Nanobody design against ribosomal RNA small subunit methyltransferase D

A tyrosine, following a proline in a helix, is the most distinctive residue of the site examined here on ribosomal RNA small subunit methyltransferase D. The binder is a 125-residue nanobody (VHH), numbered sequentially along its chain. All structures here are computed, and every effect on binding is judged from those models rather than measured.

Target sequence: MKIIAGDAKNKRIKSRKGTDTRPTLGSMKESLFSIIAPYVPDSVFLDLFSGSGSISLEALSRGAKRAVMIEKDTEALKYIIENVNTLEYEDRCRAYKNDALRAIEILGRKGEKFDIIFMDPPYKEEICTRVIKAIEKNGILADGGLIISEHHVFEELEEEIGEFKRADERKYGKKCITFYTR

Starting nanobody: DVQLVESGGGSVQAGGSLRLSCAASGKTFSINAMGWFRQAPGKEREGVAAGIRSSGSTYYADSVKGRFTVSLDNAENTVYLQMNSLKPEDTALYYCAAGVRNSRGGLLRGLYDYWGQGTQVTVSS

Here is the predicted structure of the unmutated complex.
């Protein structure tokens, strides 16, 4: 896997063996960042299911101010830390081992606000809707902010979830990316 | 209500240039973003370039950066798209769009409230 654009362009990042397939994942990441380009510079970025950190690290390379990465899996977190060190982004991001819903509550109690909130949860759960409702309840989306849900094509997300409205939806094979704003 | 009328489309050989324009009329006072989207056959409509009236900021899809330039003429309520170094993959129906809601603007289709009928751009090899 590698960074597509920004100050870390073409630098390689590591992921768990067998999870880094370049063609489809790279094409989807390139499309996503083309769409959200206006939002990324100086943004505070939250990644709730971070995996190897690919999305957050791309955002940092493209000018995001800070990134917070949440990952429940210990092995994935080790890759996040290694990749952060490789890119020298230690001062611009933090990675936490936590459940996404629990992390949202903690961030809300701390009064944290995020310009971009990204999620790529496990396919077999209705967790995107639950996470979006938690974001609303805990007030962690900044004014003018953007919620991005990567989900399976079989998981239908509603046009409205609480105060948030779907601003766009794109399909990439078996995956969708759905965008919400206030 | 706002009406958008595109012009400047046509056919050109690869490497050539075209300039699109789009004039807005009607209740234009509330418009804060104007931009260009395109749709190739069998594909979803995608953002190309956008400008923000209040800040002067401009945004580009990665596939067109360095080749396309968007500009706004606020006095004429007109947005332009200068398209240089055209490629066959730029072939599409190009739509003008205008939005009132989001001060950041961008390339999200749902942020645009008004749409033109489109102008065809065809790039042959």
């Amino acid at each position: 896997m590698k960074i597509i654009a920004g100050d870390a362009k073409n630098k390689r990042i590591k992921s768990r063996k067998g999870t880094d397939t370049r063609p489809t994942l790279g094409s989807m990441k390139e499309s996503l960042f083309s769409i959200i380009a206006p939002y990324v510079p100086d943004s505070v970025f939250l990644d709730l299911f971070s995996g190897s950190g690919s999305i957050s690290l791309e955002a940092l390379s493209r000018g995001a101010k800070r990134a917070v990465m949440i990952e429940k899996d210990t092995e994935a977190l080790k890759y996040i830390i290694e990749n952060v060190n490789t890119l020298e982004y230690e001062d611009r991001c933090r990675a936490y081992k936590n459940d996404a819903l629990r992390a949202i509550e903690i961030l809300g109690r701390k009064g944290e606000k995020f310009d971009i909130i990204f999620m790529d949860p496990p396919y077999k759960e209705e967790i995107c809707t639950r996470v979006i409702k938690a974001i609303e309840k805990n007030g962690i989306l900044a004014d003018g902010g953007l919620i991005i849900s990567e989900h399976h094509v079989f998981e239908e997300l509603e046009e409205e979830i609480g105060e948030f409205k779907r601003a766009d939806e794109r399909k990439y094979g078996k995956k969708c990316i759905t965008f919400y704003t206030r | 209500d706002v009406q958008l009328v595109e012009s400047g489309g046509g056919s050109v050989q690869a490497g050539g240039s075209l300039r699109l324009s789009c004039a807005a009329s009607g209740k234009t006072f509330s418009i804060n973003a104007m931009g260009w989207f395109r749709q190739a056959p069998g594909k979803e409509r995608e953002g190309v370039a956008a400008g923000i009236r209040s800040s002067g900021s401009t945004y580009y899809a990665d596939s067109v950066k360095g080749r396309f330039t968007v500009s706004l003429d606020n006095a004429e309520n007109t947005v332009y798209l200068q398209m240089n170094s055209l490629k066959p993959e730029d072939t599409a129906l190009y739509y003008c769009a205008a939005g009132v809601r989001n001060s950041r603007g961008g390339l999200l289709r749902g942020l645009y409230d008004y749409w033109g009928q489109g102008t065809q751009v065809t790039v042959s090899s």

Each variant is built from the incumbent, the best design up to that point, and all changes are in the nanobody. The first incumbent is the starting design, which the modelling cannot place reliably on the target.

Variant 1. G110V puts a branched side chain on a CDR3 glycine that has no dependable contacts. For this variant, the predicted strength of binding shrinks. Its placement is still uncertain, so contacts offer no explanation, and the change is dropped.

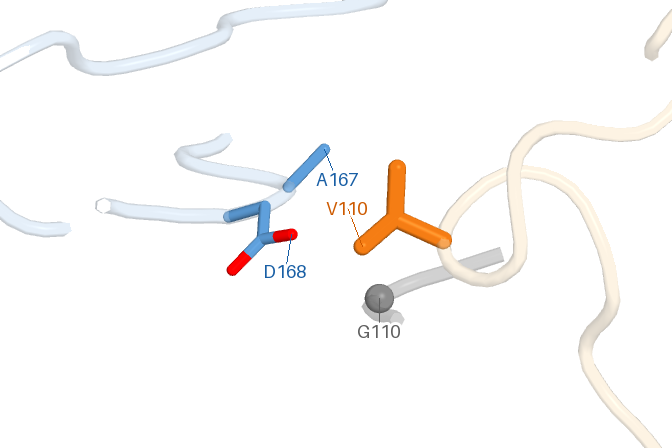
G110V near target A167 and D168, with the old side chain in gray, the new one in orange and target residues in blue. These views use one predicted model apiece and draw its polar contacts as dashes; the text counts only contacts that most of the models share.

Variant 2. R104S, G105R, G106D and L111F move a positive charge along CDR3 and add an acid and an aromatic ring. None of the old residues has a known partner. The variant is predicted to be the weaker binder. It also lacks a settled position, and no single change can be blamed. None is kept.

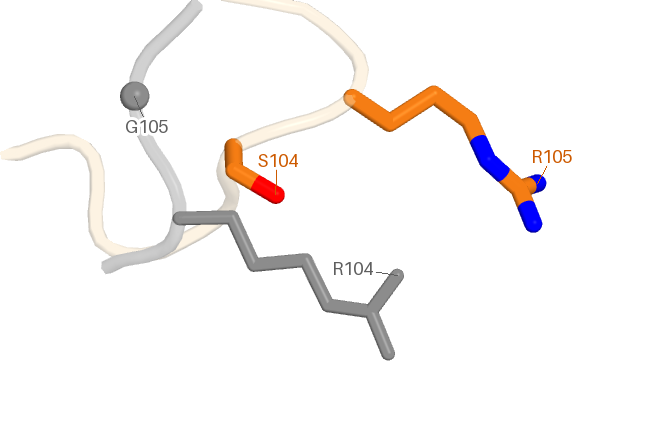
R104S and G105R, with the old binder laid onto the new pose and no target residue near enough to draw.

Variant 3. Y59K in CDR2 comes with L108Q, R109Y and G110R in CDR3, all at positions without established contacts. With these changes, the modelled hold on the target loosens. No trustworthy interface emerges to show why, and the incumbent stays.

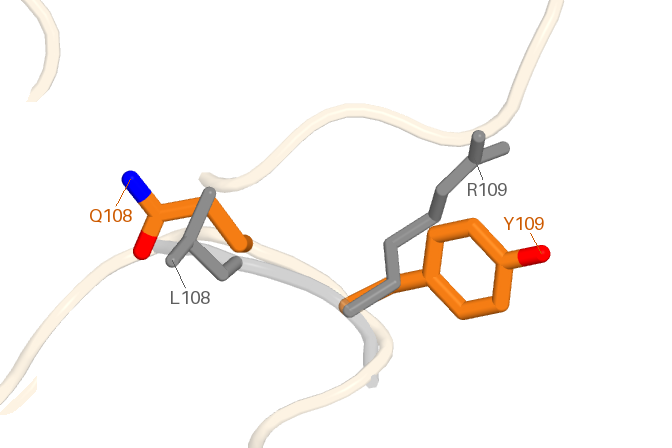
L108Q and R109Y, with the old binder laid onto the new pose and no target residue within drawing range.

Variant 4. Y59Q trades the CDR2 tyrosine, which has no defined partner, for a smaller polar amide. Once it is made, the predicted interaction is undermined. The docking remains too uncertain to suggest a cause, and Y59 is retained.

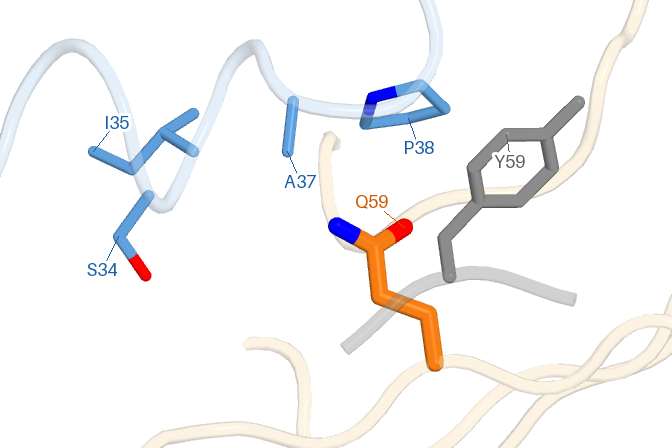
Y59Q with target S34, I35, A37 and P38.

Variant 5. G106Y and L111T add a ring at one CDR3 position and shorten the side chain at another. Neither old residue has reliable contacts. When both are applied, binding is expected to weaken. The nanobody again finds no definite position, leaving the result unexplained, and both changes are discarded.

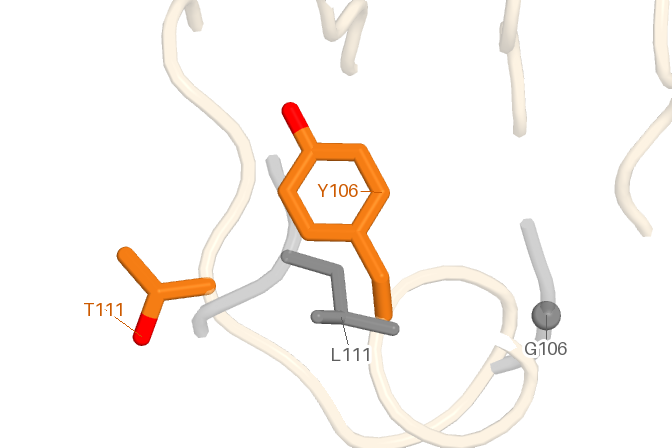
G106Y and L111T, with the old binder laid onto the new pose and no target residue close enough to show.

Variant 6. G105F places a phenyl ring on a CDR3 glycine with no known contacts. The models point to a large gain in affinity. The nanobody now docks in a defined way, with F105 lying against target Y39, G144, G145, L146 and T181. The tyrosine and leucine offer nonpolar surface, and the two loop glycines probably leave room for a ring. Burying a hydrophobic group there plausibly anchors CDR3. This variant becomes the incumbent.

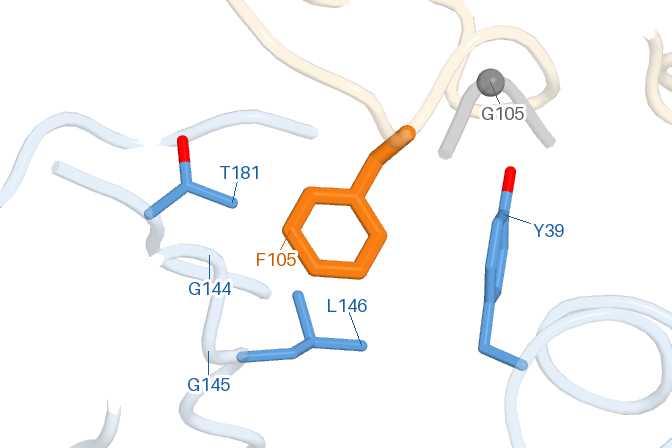
G105F with target Y39, G144, G145, L146 and T181.

Variant 7. F105M replaces the ring in that patch, and L108H replaces a CDR3 leucine resting against target A167. For this variant, the predicted strength of binding shrinks sharply. The defined docking disappears. Flexible methionine may fill the patch poorly, or histidine may be too polar beside the alanine, but the two effects cannot be separated. Both changes are dropped.

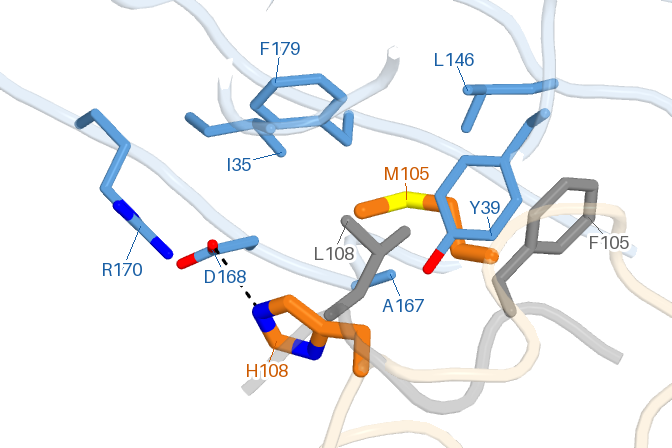
F105M and L108H with target I35, Y39, L146, A167, D168, R170 and F179.

Variant 8. Y59K and F105L change two residues that touch target Y39, with F105 also covering G144, G145, L146 and T181. The variant is predicted to be neither stronger nor weaker than the incumbent. K59 still meets Y39, perhaps through the nonpolar stem of its side chain. L105 keeps Y39, L146 and T181 but no longer reaches the glycines, and binder R101 loses its hydrogen bond to target T181. Leucine seems to preserve the essential hydrophobic contact, at least alongside K59. The incumbent keeps Y59 and F105.

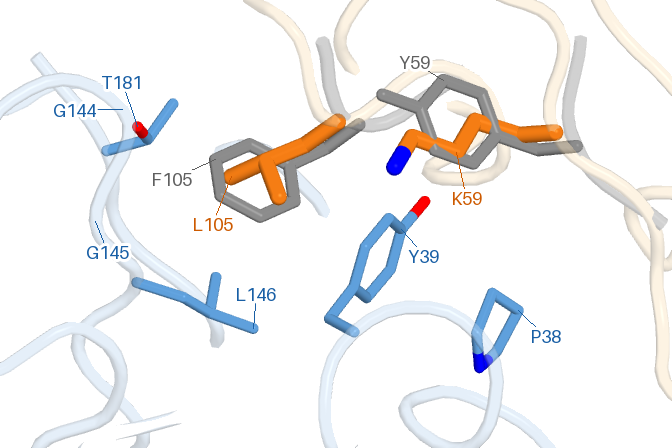
F105L and Y59K with target P38, Y39, G144, G145, L146 and T181.

Variant 9. F105M again replaces the ring beside target Y39 and L146, this time with R109Y. In CDR3, R109 forms a salt bridge with target D168, hydrogen-bonds to the E169 backbone and lies against the similarly charged R170. With this pair, the modelled hold loosens greatly. The nanobody can no longer be placed reliably. Both variants carrying M105 lose their docking, which casts suspicion on methionine, but each has a second change and this one also removes a charge pair. Neither change is kept.

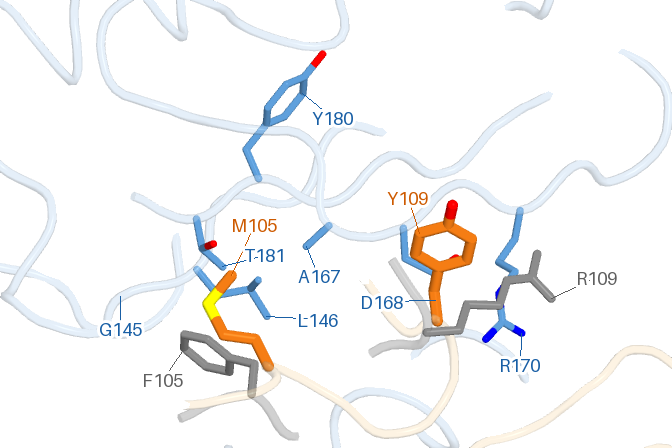
F105M and R109Y, laid onto the earlier design's pose, with target G145, L146, A167, D168, R170, Y180 and T181.

Variant 10. R109W alone replaces the arginine that engages target D168, E169 and R170. Once it is made, the predicted interaction is undermined. W109 touches D168 and hydrogen-bonds to it, but the salt bridge and the contacts with E169 and R170 are gone. Binder L108 gains contact with D168, while binder R101 loses a hydrogen bond to the T181 backbone and binder L107 leaves P38. Pairing with the aspartate appears to be worth more than relieving repulsion from R170, so R109 stays.

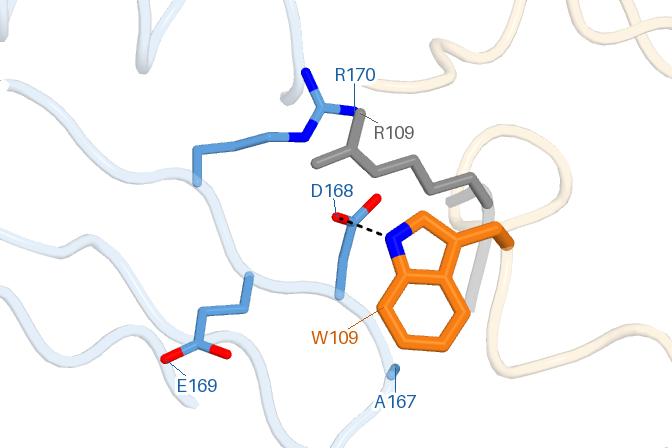
R109W with target A167, D168, E169 and R170.

Variant 11. L107I swaps isomers at a CDR3 residue whose side chain rests on target P38 and whose backbone hydrogen-bonds to Y39. When it is applied, binding is expected to weaken severely. No dependable docking survives. Isoleucine is similarly hydrophobic but branches closer to the backbone, which may spoil the fit against the proline or disturb the hydrogen bond. L107 is retained.

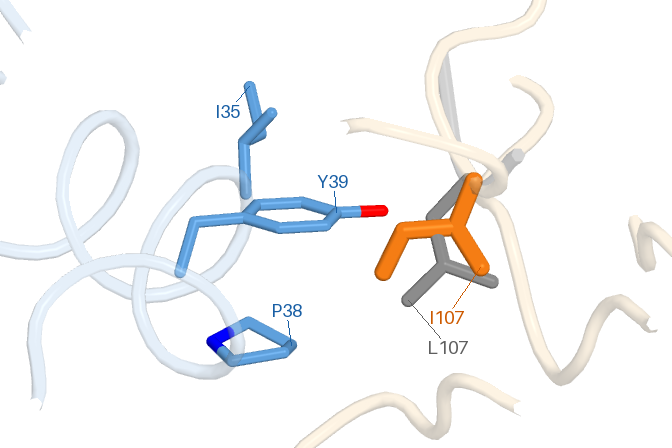
L107I with target I35, P38 and Y39.

Variant 12. F29S removes a CDR1 ring that has no lasting contact with the target. The models indicate a probable gain in affinity. S29 makes no lasting contact either, so the interface does not explain the result, though an indirect effect on loop shape is possible. This variant becomes the incumbent.

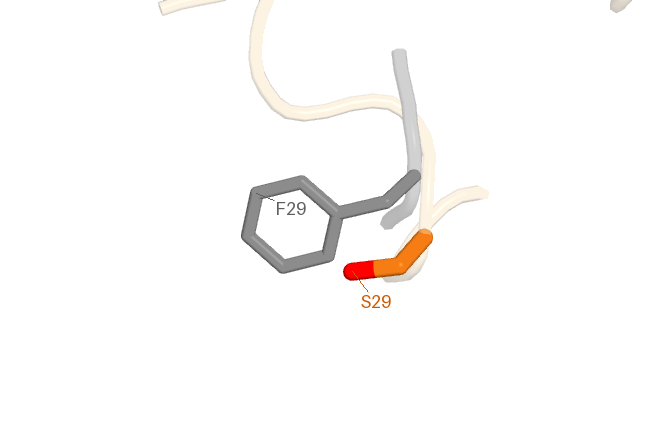
F29S, with no target residue near enough to draw.

Variant 13. I52R and S55D in CDR2 come with N102D and G106V in CDR3. Of the old residues, only G106 steadily engages the target, through a backbone hydrogen bond to Y39. For this variant, the predicted strength of binding grows. V106 keeps that bond, and the new charged residues find no regular partner on the target. Valine may stiffen the loop in a useful shape, but no change can be credited alone. All four are carried forward.

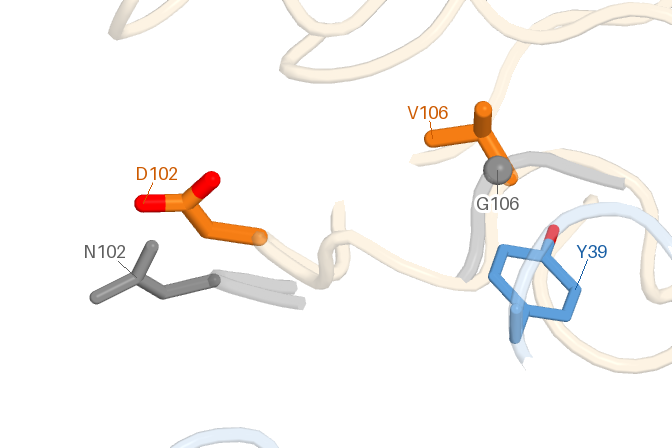
G106V and N102D with target Y39.

Variant 14. V106G restores glycine at the position hydrogen-bonded to target Y39, and Y112F removes a hydroxyl from a CDR3 residue with no persistent target contact. The variant is predicted to be much the weaker binder. G106 only grazes Y39, binder F105 leaves T181, and binder L107 leaves P38. Binder R104 gains a salt bridge with target D115 and F105 reaches target I116, suggesting that the loop has slipped. Earlier incumbents dock with G106, so glycine alone is not an established cause, and the lost hydroxyl may matter within the nanobody. Both changes are dropped.

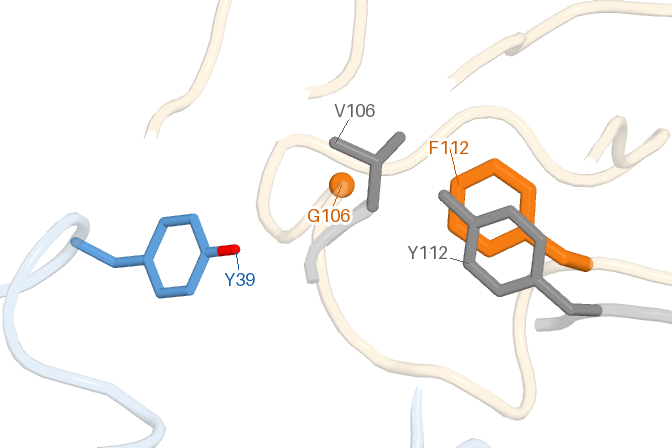
V106G and Y112F with target Y39.

Variant 15. S57I changes a CDR2 serine with no regular target contact. R101W replaces a CDR3 arginine that hydrogen-bonds to target T181 and the R166 backbone while lying against K165, another positive charge. With this pair, the modelled hold tightens. W101 spreads across target K165, R166, A167, T181 and R182 and hydrogen-bonds to the R182 backbone. Binder L108 gains contact with D168, while I57 forms no lasting contact. A broad, neutral ring probably suits this basic patch better than arginine does, although R101W is not tested alone. Both changes are kept.

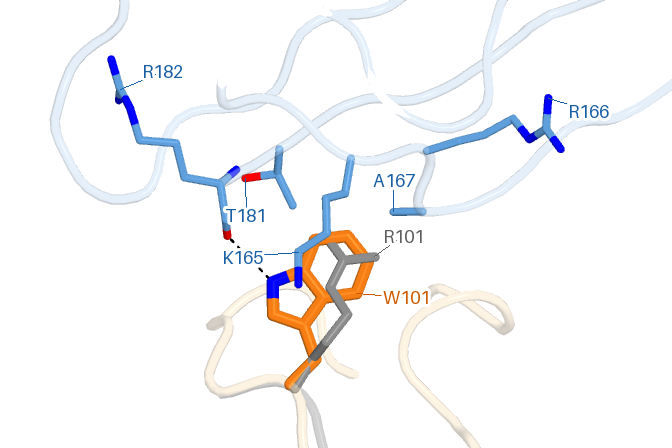
R101W with target K165, R166, A167, T181 and R182.

Variant 15 is the best design overall. It carries F29S, I52R, S55D, S57I, R101W, N102D, G105F and G106V, has a well-defined modelled interface, and is predicted to bind far better than the starting nanobody.

Final nanobody: DVQLVESGGGSVQAGGSLRLSCAASGKTSSINAMGWFRQAPGKEREGVAAGRRSDGITYYADSVKGRFTVSLDNAENTVYLQMNSLKPEDTALYYCAAGVWDSRFVLLRGLYDYWGQGTQVTVSS

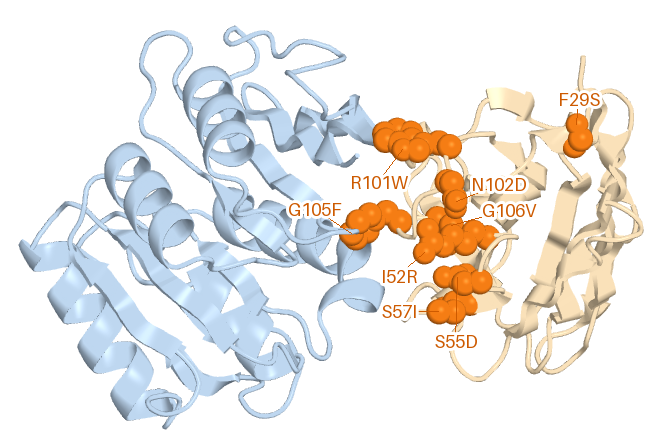
The whole final complex, with the target in pale blue, the binder in pale orange and side chains that differ from the start as orange spheres.

The predictions favor an interface carried by CDR3, with a hydrophobic anchor at binder position 105 in the patch around target Y39 and L146. Phenylalanine has the clearest support there, and leucine appears tolerated. Binder position 107 favors leucine against target P38, and the backbones of 106 and 107 hydrogen-bond to Y39, which binder Y59 also touches. Binder R104 adds a hydrogen bond to the target G144 backbone.

Along the target's strands, the models favor arginine at binder position 109 to pair with D168 and, less certainly, tryptophan at 101 beside K165 and R182. The best design also keeps leucine at 108 against target A167, D168 and F179, and glycine at 110, joined backbone to backbone with A167. The predictions argue against isoleucine at 107 and against trading the charge at 109 for an aromatic ring. On evidence from paired changes only, they also disfavor methionine at 105, histidine at 108, and V106G together with Y112F.